Nanobody side chains at an aromatic and polar site on a DUF3781 protein

This site on a DUF3781 domain-containing protein from Cytophagales posed a problem of mixed chemistry. Aromatic side chains lay among charged and polar ones, largely on strands, so a binder had to cover hydrophobic surface while compensating any polar groups it stripped of water.

Target sequence, possibly one domain of the protein: MKTIEIIQKEQIRDLKFCKKEVLSDEMAIRRRNFDLMRAQALGNLLKSKVNITFETADEKAYQVNTTVWAVGTEFICLKSDIHIPINSIREVD

Starting nanobody, 113 residues: EVQLVESGGGVVQPGGSLRLSCVASRIIFANQFFAWYRQTPGNQRDWLATIRNGDITDYADSVKGRFTVSRDNAKNTVYLQMNSLRPEDTALYYCRDSTYDYWGQGTLVTVSS

Structure prediction before any mutation:
Amino acid sequence: MKTIEIIQKEQIRDLKFCKKEVLSDEMAIRRRNFDLMRAQALGNLLKSKVNITFETADEKAYQVNTTVWAVGTEFICLKSDIHIPINSIREVD
Amino acid sequence: EVQLVESGGGVVQPGGSLRLSCVASRIIFANQFFAWYRQTPGNQRDWLATIRNGDITDYADSVKGRFTVSRDNAKNTVYLQMNSLRPEDTALYYCRDSTYDYWGQGTLVTVSS
Repeated sequence: MKTIEIIQKEQIRDLKFCKKEVLSDEMAIRRRNFDLMRAQALGNLLKSKVNITFETADEKAYQVNTTVWAVGTEFICLKSDIHIPINSIREVD
Repeated sequence: EVQLVESGGGVVQPGGSLRLSCVASRIIFANQFFAWYRQTPGNQRDWLATIRNGDITDYADSVKGRFTVSRDNAKNTVYLQMNSLRPEDTALYYCRDSTYDYWGQGTLVTVSS
């Protein structure tokens, strides 16, 4: 299993992403989408943080604990206008 | 798809003020997020401010207290009020649709004595 490095959201700006979908299971993709919509609702209503685990282009894994501000079509938006491609996200807790 | 057009840039003395406008090509909704960035030659774009629906705003430390982002959804427009301008604020200023990742062409601000 890949080692997951815990980072602060401001560090995400320096990371490089690729267009590869990191999940191979259709049910996992559906669950990720549900979890992101839930995280957006929690962030907007309660300012609650979630843990987002994601991969970068060099196949490293990272985790950030933060609030999801918006879920777009290809990206989620975090505070300070930080973006993560949805297809790079493995898990949202 | 949305197109964004910035305006309001120009030449201003240190300590002066400018208001930038960013007009979107179609109706913007309260749940859309917009941001302002600036760029100097040879550098990456620096994030300055973000506005989401309502009055939820966020600012970079370098501009906090001097810049104010606002929006008028009826006019499909996002604004950046820049006060107490300094020579280091000289840059090309960009508007970004943060929800869908669209960028404008930029408007130039020059602060010089």

Numbering is sequential along each chain and follows no antibody scheme. All structures and effects came from computation, and none from experiment. Each swap was made in the best design so far, called the reference, and compared with it.

1. D101N replaced the binder's Asp101 in CDR3, whose contacts were unknown because the starting design had no reliable placement on the target. The swap was predicted to improve binding and became the reference. Asn101 lay against target Phe75, and a neutral amide was probably easier to accommodate beside that ring than a carboxylate.

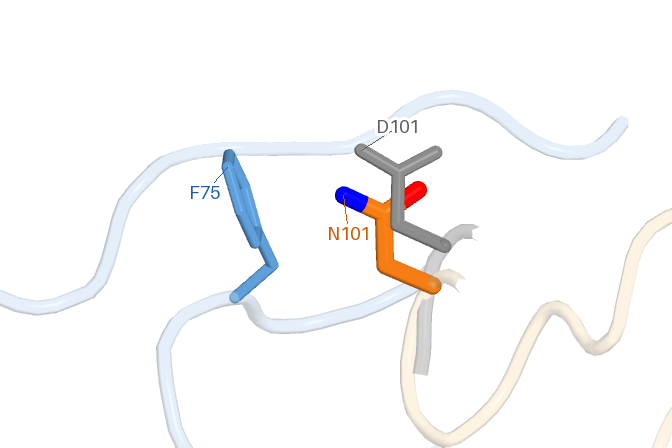
D101N beside target Phe75, with the old side chain gray, the new one orange and target residues blue. In every panel, a dashed line is a polar contact in that particular model; some don't hold up in repeat predictions, and the text doesn't count them.

2. R52Y changed Arg52 in the binder's CDR2, which hydrogen-bonded to target Asn44 and rested on target Trp69. The variant was a poorer predicted binder. Its placement was uncertain, but a rigid phenol may have been unable to reproduce arginine's flexible reach and hydrogen bonding.

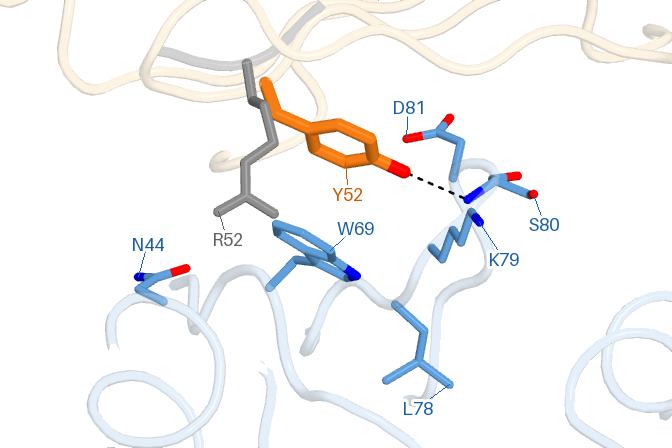
R52Y with target Asn44, Trp69 and Leu78 through Asp81.

3. R96Q altered the binder's Arg96 in CDR3, which formed a salt bridge with target Asp81 and touched target His83. This was predicted to weaken binding greatly. No dependable complex emerged, plausibly because the shorter, neutral glutamine could not balance the aspartate's charge.

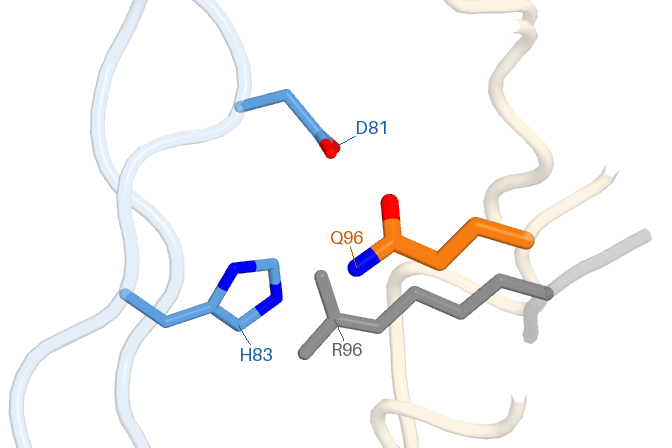
R96Q with target Asp81 and His83.

4. F33W exchanged the aromatic ring of the binder's Phe33 in CDR1, which sat against target Trp69 and Ala70. The swap was predicted to be strongly deleterious. The binding geometry became unclear, and the larger indole may have lacked room.

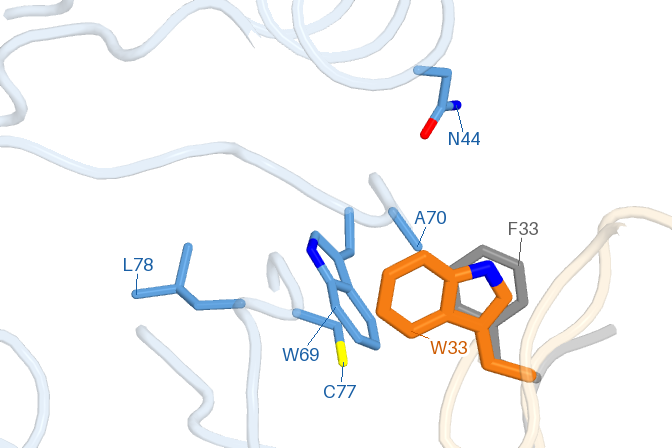
F33W laid onto the reference pose, near target Trp69, Ala70 and Cys77.

5. T50K put lysine in place of the binder's Thr50, a CDR2 residue that only grazed target Trp69 and Asp81. It was predicted to impair binding severely. Although pairing with the aspartate was chemically plausible, no convincing arrangement appeared, perhaps because lysine was too long for the space.

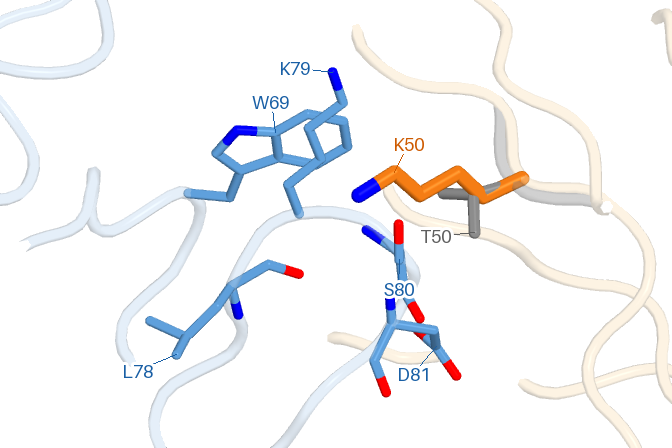
T50K overlaid on the reference pose, with target Trp69, Lys79 and Asp81.

6. T50Y tried an aromatic residue at the same binder position, again starting from threonine's faint contact with target Trp69 and Asp81. The result was a far poorer predicted binder. It could not be placed reliably, and the two swaps together suggested limited room here.

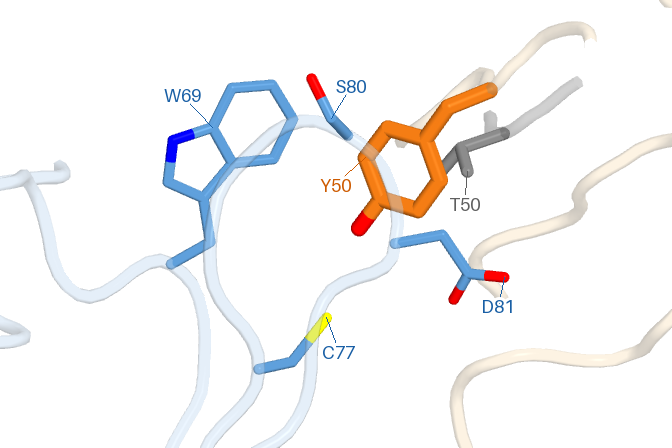
T50Y with target Trp69, Cys77, Ser80 and Asp81.

7. D58G substituted the binder's Asp58 in CDR2, which touched target Lys79 and hydrogen-bonded to both the backbone and side chain of target Ser80. Binding was predicted to weaken sharply, and no clear pose remained. Glycine had no side chain to make those bonds and may also have loosened the local backbone.

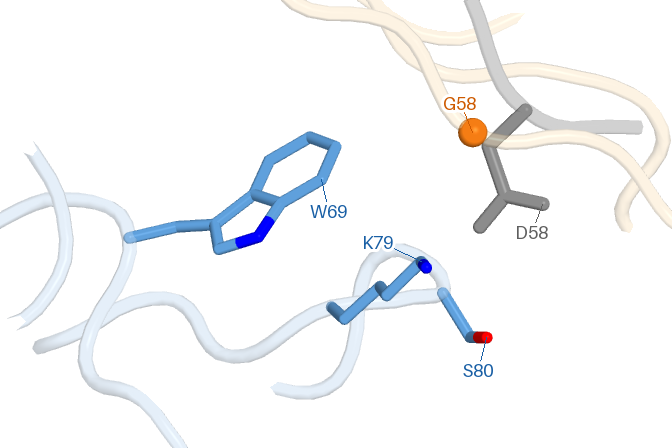
D58G with target Trp69, Lys79 and Ser80.

8. R52V put a branched hydrophobic residue where the binder's Arg52 bonded to target Asn44 and lay on target Trp69. The swap was predicted to be highly deleterious. The pose was unresolved, but valine offered no side-chain hydrogen bond and probably fell short of both partners.

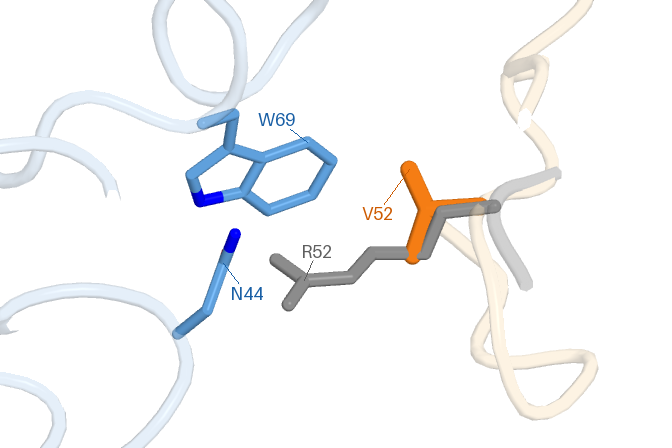
R52V superimposed on the reference pose, with target Asn44 and Trp69.

9. T50N placed an amide where the binder's Thr50 brushed target Trp69 and Asp81. This was predicted to strengthen binding, making D101N/T50N the reference. Asn50 nestled against target Asp81 and hydrogen-bonded to both its backbone and its side chain. The amide apparently reached slightly farther than threonine's hydroxyl without the bulk of lysine or tyrosine.

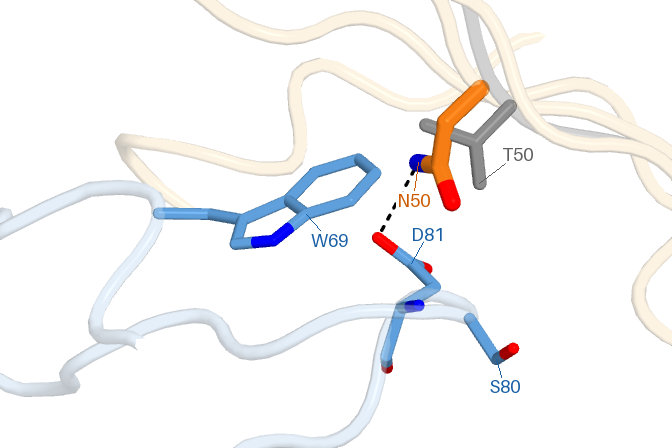
T50N with target Trp69, Ser80 and Asp81.

10. S98D changed the binder's Ser98 in CDR3, which hydrogen-bonded to target Asp81 and, through its own backbone, to target His83. The variant was a much poorer predicted binder. It had no trustworthy pose, and a likely cause was that a hydrogen-bond donor had become a negative charge beside another carboxylate.

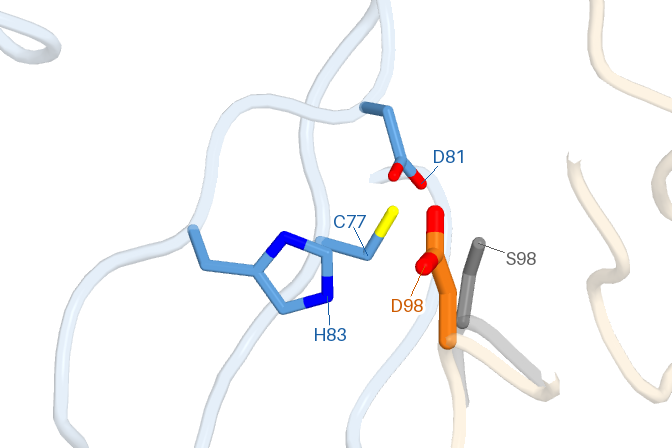
S98D laid onto the reference pose, with target Cys77, Asp81 and His83.

11. R96L introduced leucine at the binder's Arg96, still the salt-bridge partner of target Asp81. It was predicted to impair binding greatly, leaving the interface undefined. With polar and hydrophobic replacements faring alike, arginine's charge and reach seemed the important features.

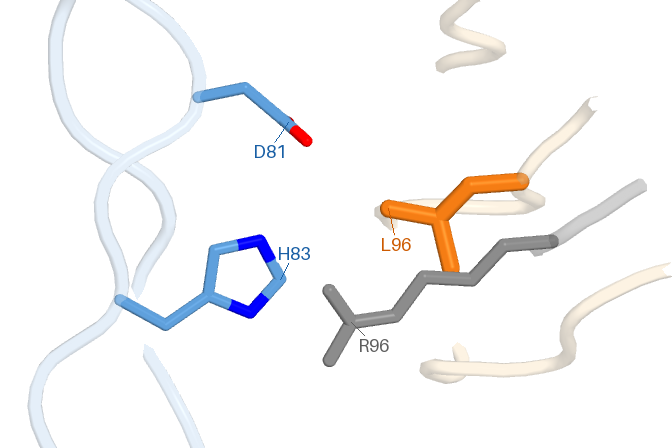
R96L with target Asp81 and His83.

12. A35M lengthened the binder's Ala35 in CDR1, which made only marginal contact with target Asp81. Binding was predicted to weaken substantially. No reliable contacts could be assigned, though methionine may have crowded the polar groups gathered around that aspartate.

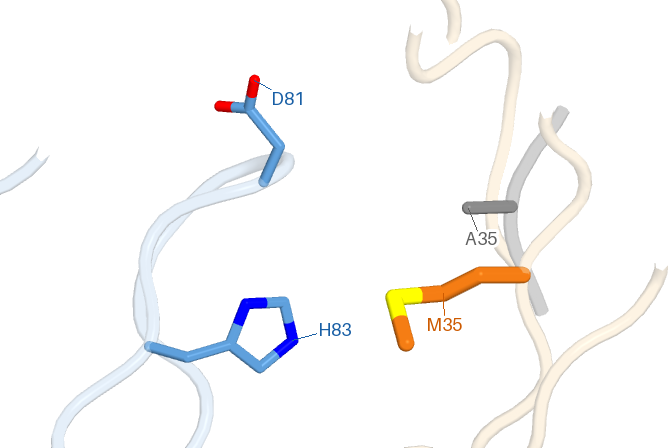
A35M with target Asp81 and His83.

13. S98R brought a positive charge to the binder's Ser98, a hydrogen-bond partner of target Asp81 and His83. The change was predicted to be strongly deleterious. The complex was poorly defined, suggesting that complementary charge could not make up for a side chain too large for serine's place.

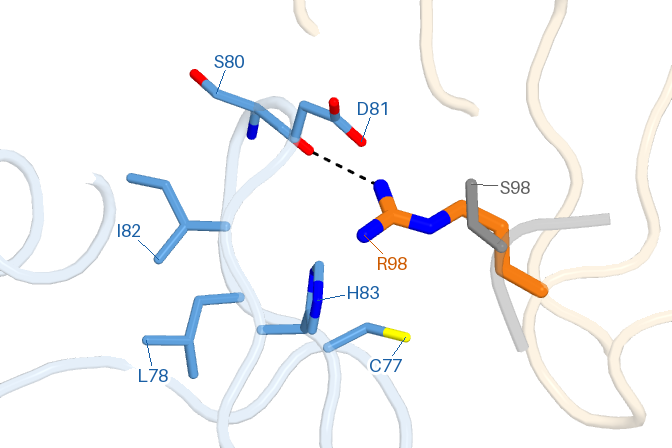
S98R with target Cys77 and Ser80 through His83.

14. S98P placed proline at the same binder position, where serine's hydroxyl engaged target Asp81 and its backbone engaged target His83. This gave a far poorer predicted binder with no settled orientation. Proline lacked both a hydroxyl and a backbone NH, and its ring may have distorted CDR3.

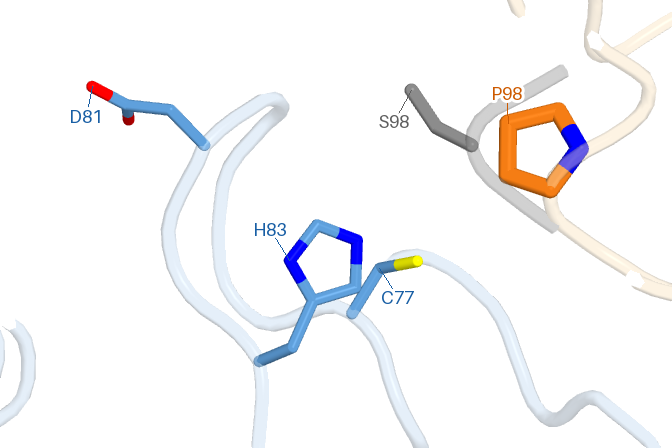
S98P with target Cys77, Asp81 and His83.

15. R52H replaced the binder's Arg52, which in this reference hydrogen-bonded to target Asn44. The swap was predicted to impair binding. The binder's His52 and Asn50 both gained packing against target Trp69, but the bond to Asn44 disappeared. The extra packing apparently did not repay that loss.

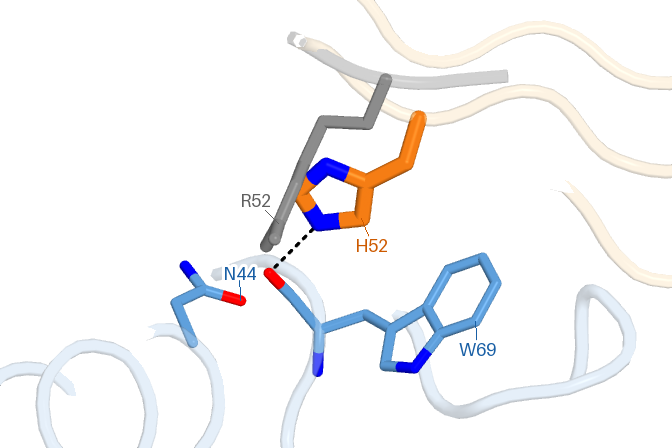
R52H with target Asn44 and Trp69.

16. A35K added a basic side chain where the binder's Ala35 just reached target Asp81. It was predicted to weaken binding severely, and no credible pose was found. Since methionine had behaved similarly, length was a likelier problem than charge.

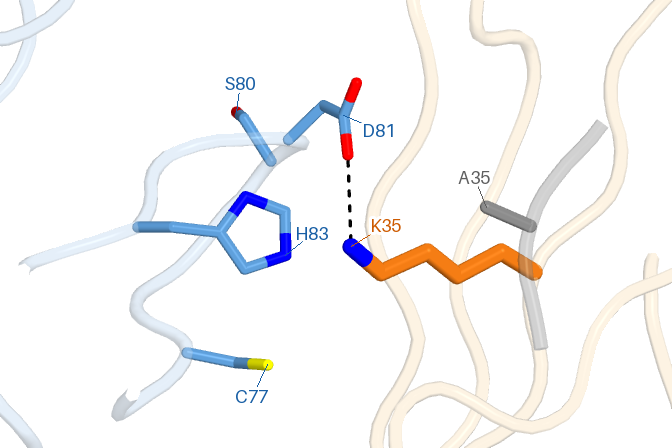
A35K with target Cys77, Ser80, Asp81 and His83.

17. F33L put an aliphatic side chain in place of the binder's Phe33, still in contact with target Trp69 and Ala70. It was predicted to improve binding greatly and was kept. Leu33 retained both contacts and added one with target Cys77. A smaller, branched side chain probably fitted this surface more closely than the flat rings of phenylalanine or tryptophan.

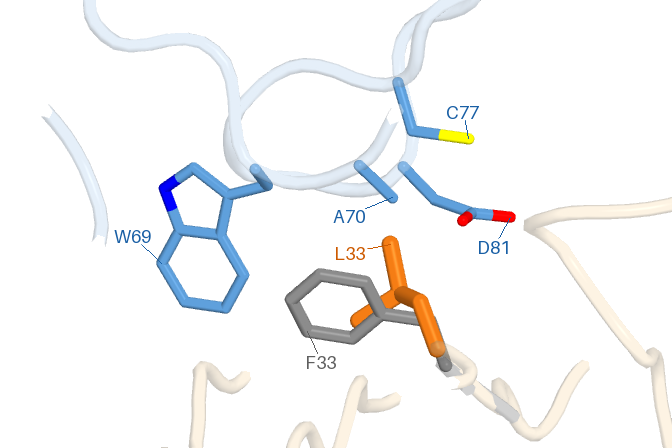
F33L with target Trp69, Ala70, Cys77 and Asp81.

The best design was F33L/T50N/D101N, a far better predicted binder than the start, although confidence in its modelled interface was only moderate.

Final sequence: EVQLVESGGGVVQPGGSLRLSCVASRIIFANQLFAWYRQTPGNQRDWLANIRNGDITDYADSVKGRFTVSRDNAKNTVYLQMNSLRPEDTALYYCRDSTYNYWGQGTLVTVSS

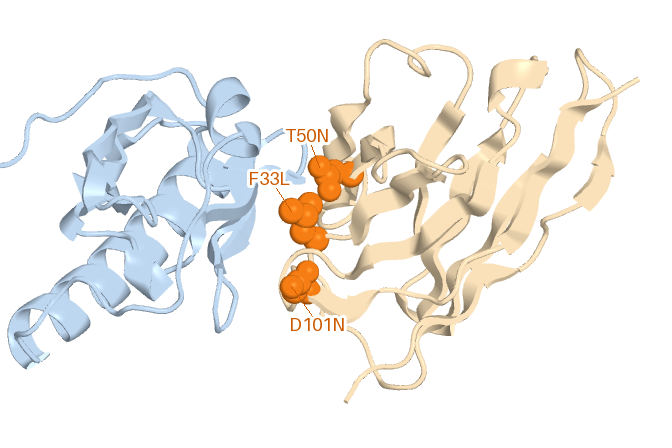
The final complex, with the target pale blue, the binder pale orange and the F33L/T50N/D101N side chains as orange spheres.

The predictions favored a closely fitted polar network around target Asp81. On the binder, that meant a long positive side chain at Arg96, a small hydroxyl at Ser98 and a compact amide at Asn50. Framework Tyr37 also hydrogen-bonded to the aspartate and framework Trp47 lay against it, though neither was varied. Nearby, the binder's Asp58 supplied hydrogen-bond acceptors for target Ser80, and its Arg52 supplied a long donor for target Asn44.

Over target Trp69, Ala70 and Cys77, the predictions preferred a medium aliphatic residue, the binder's Leu33, to an aromatic one. They also preferred a neutral amide to an acid at binder position 101. They argued against long or bulky side chains at binder positions 35, 50 and 98, even positive ones near target Asp81, against aspartate or proline at 98, and against giving up the polar contacts of the binder's Arg52, Asp58 and Arg96.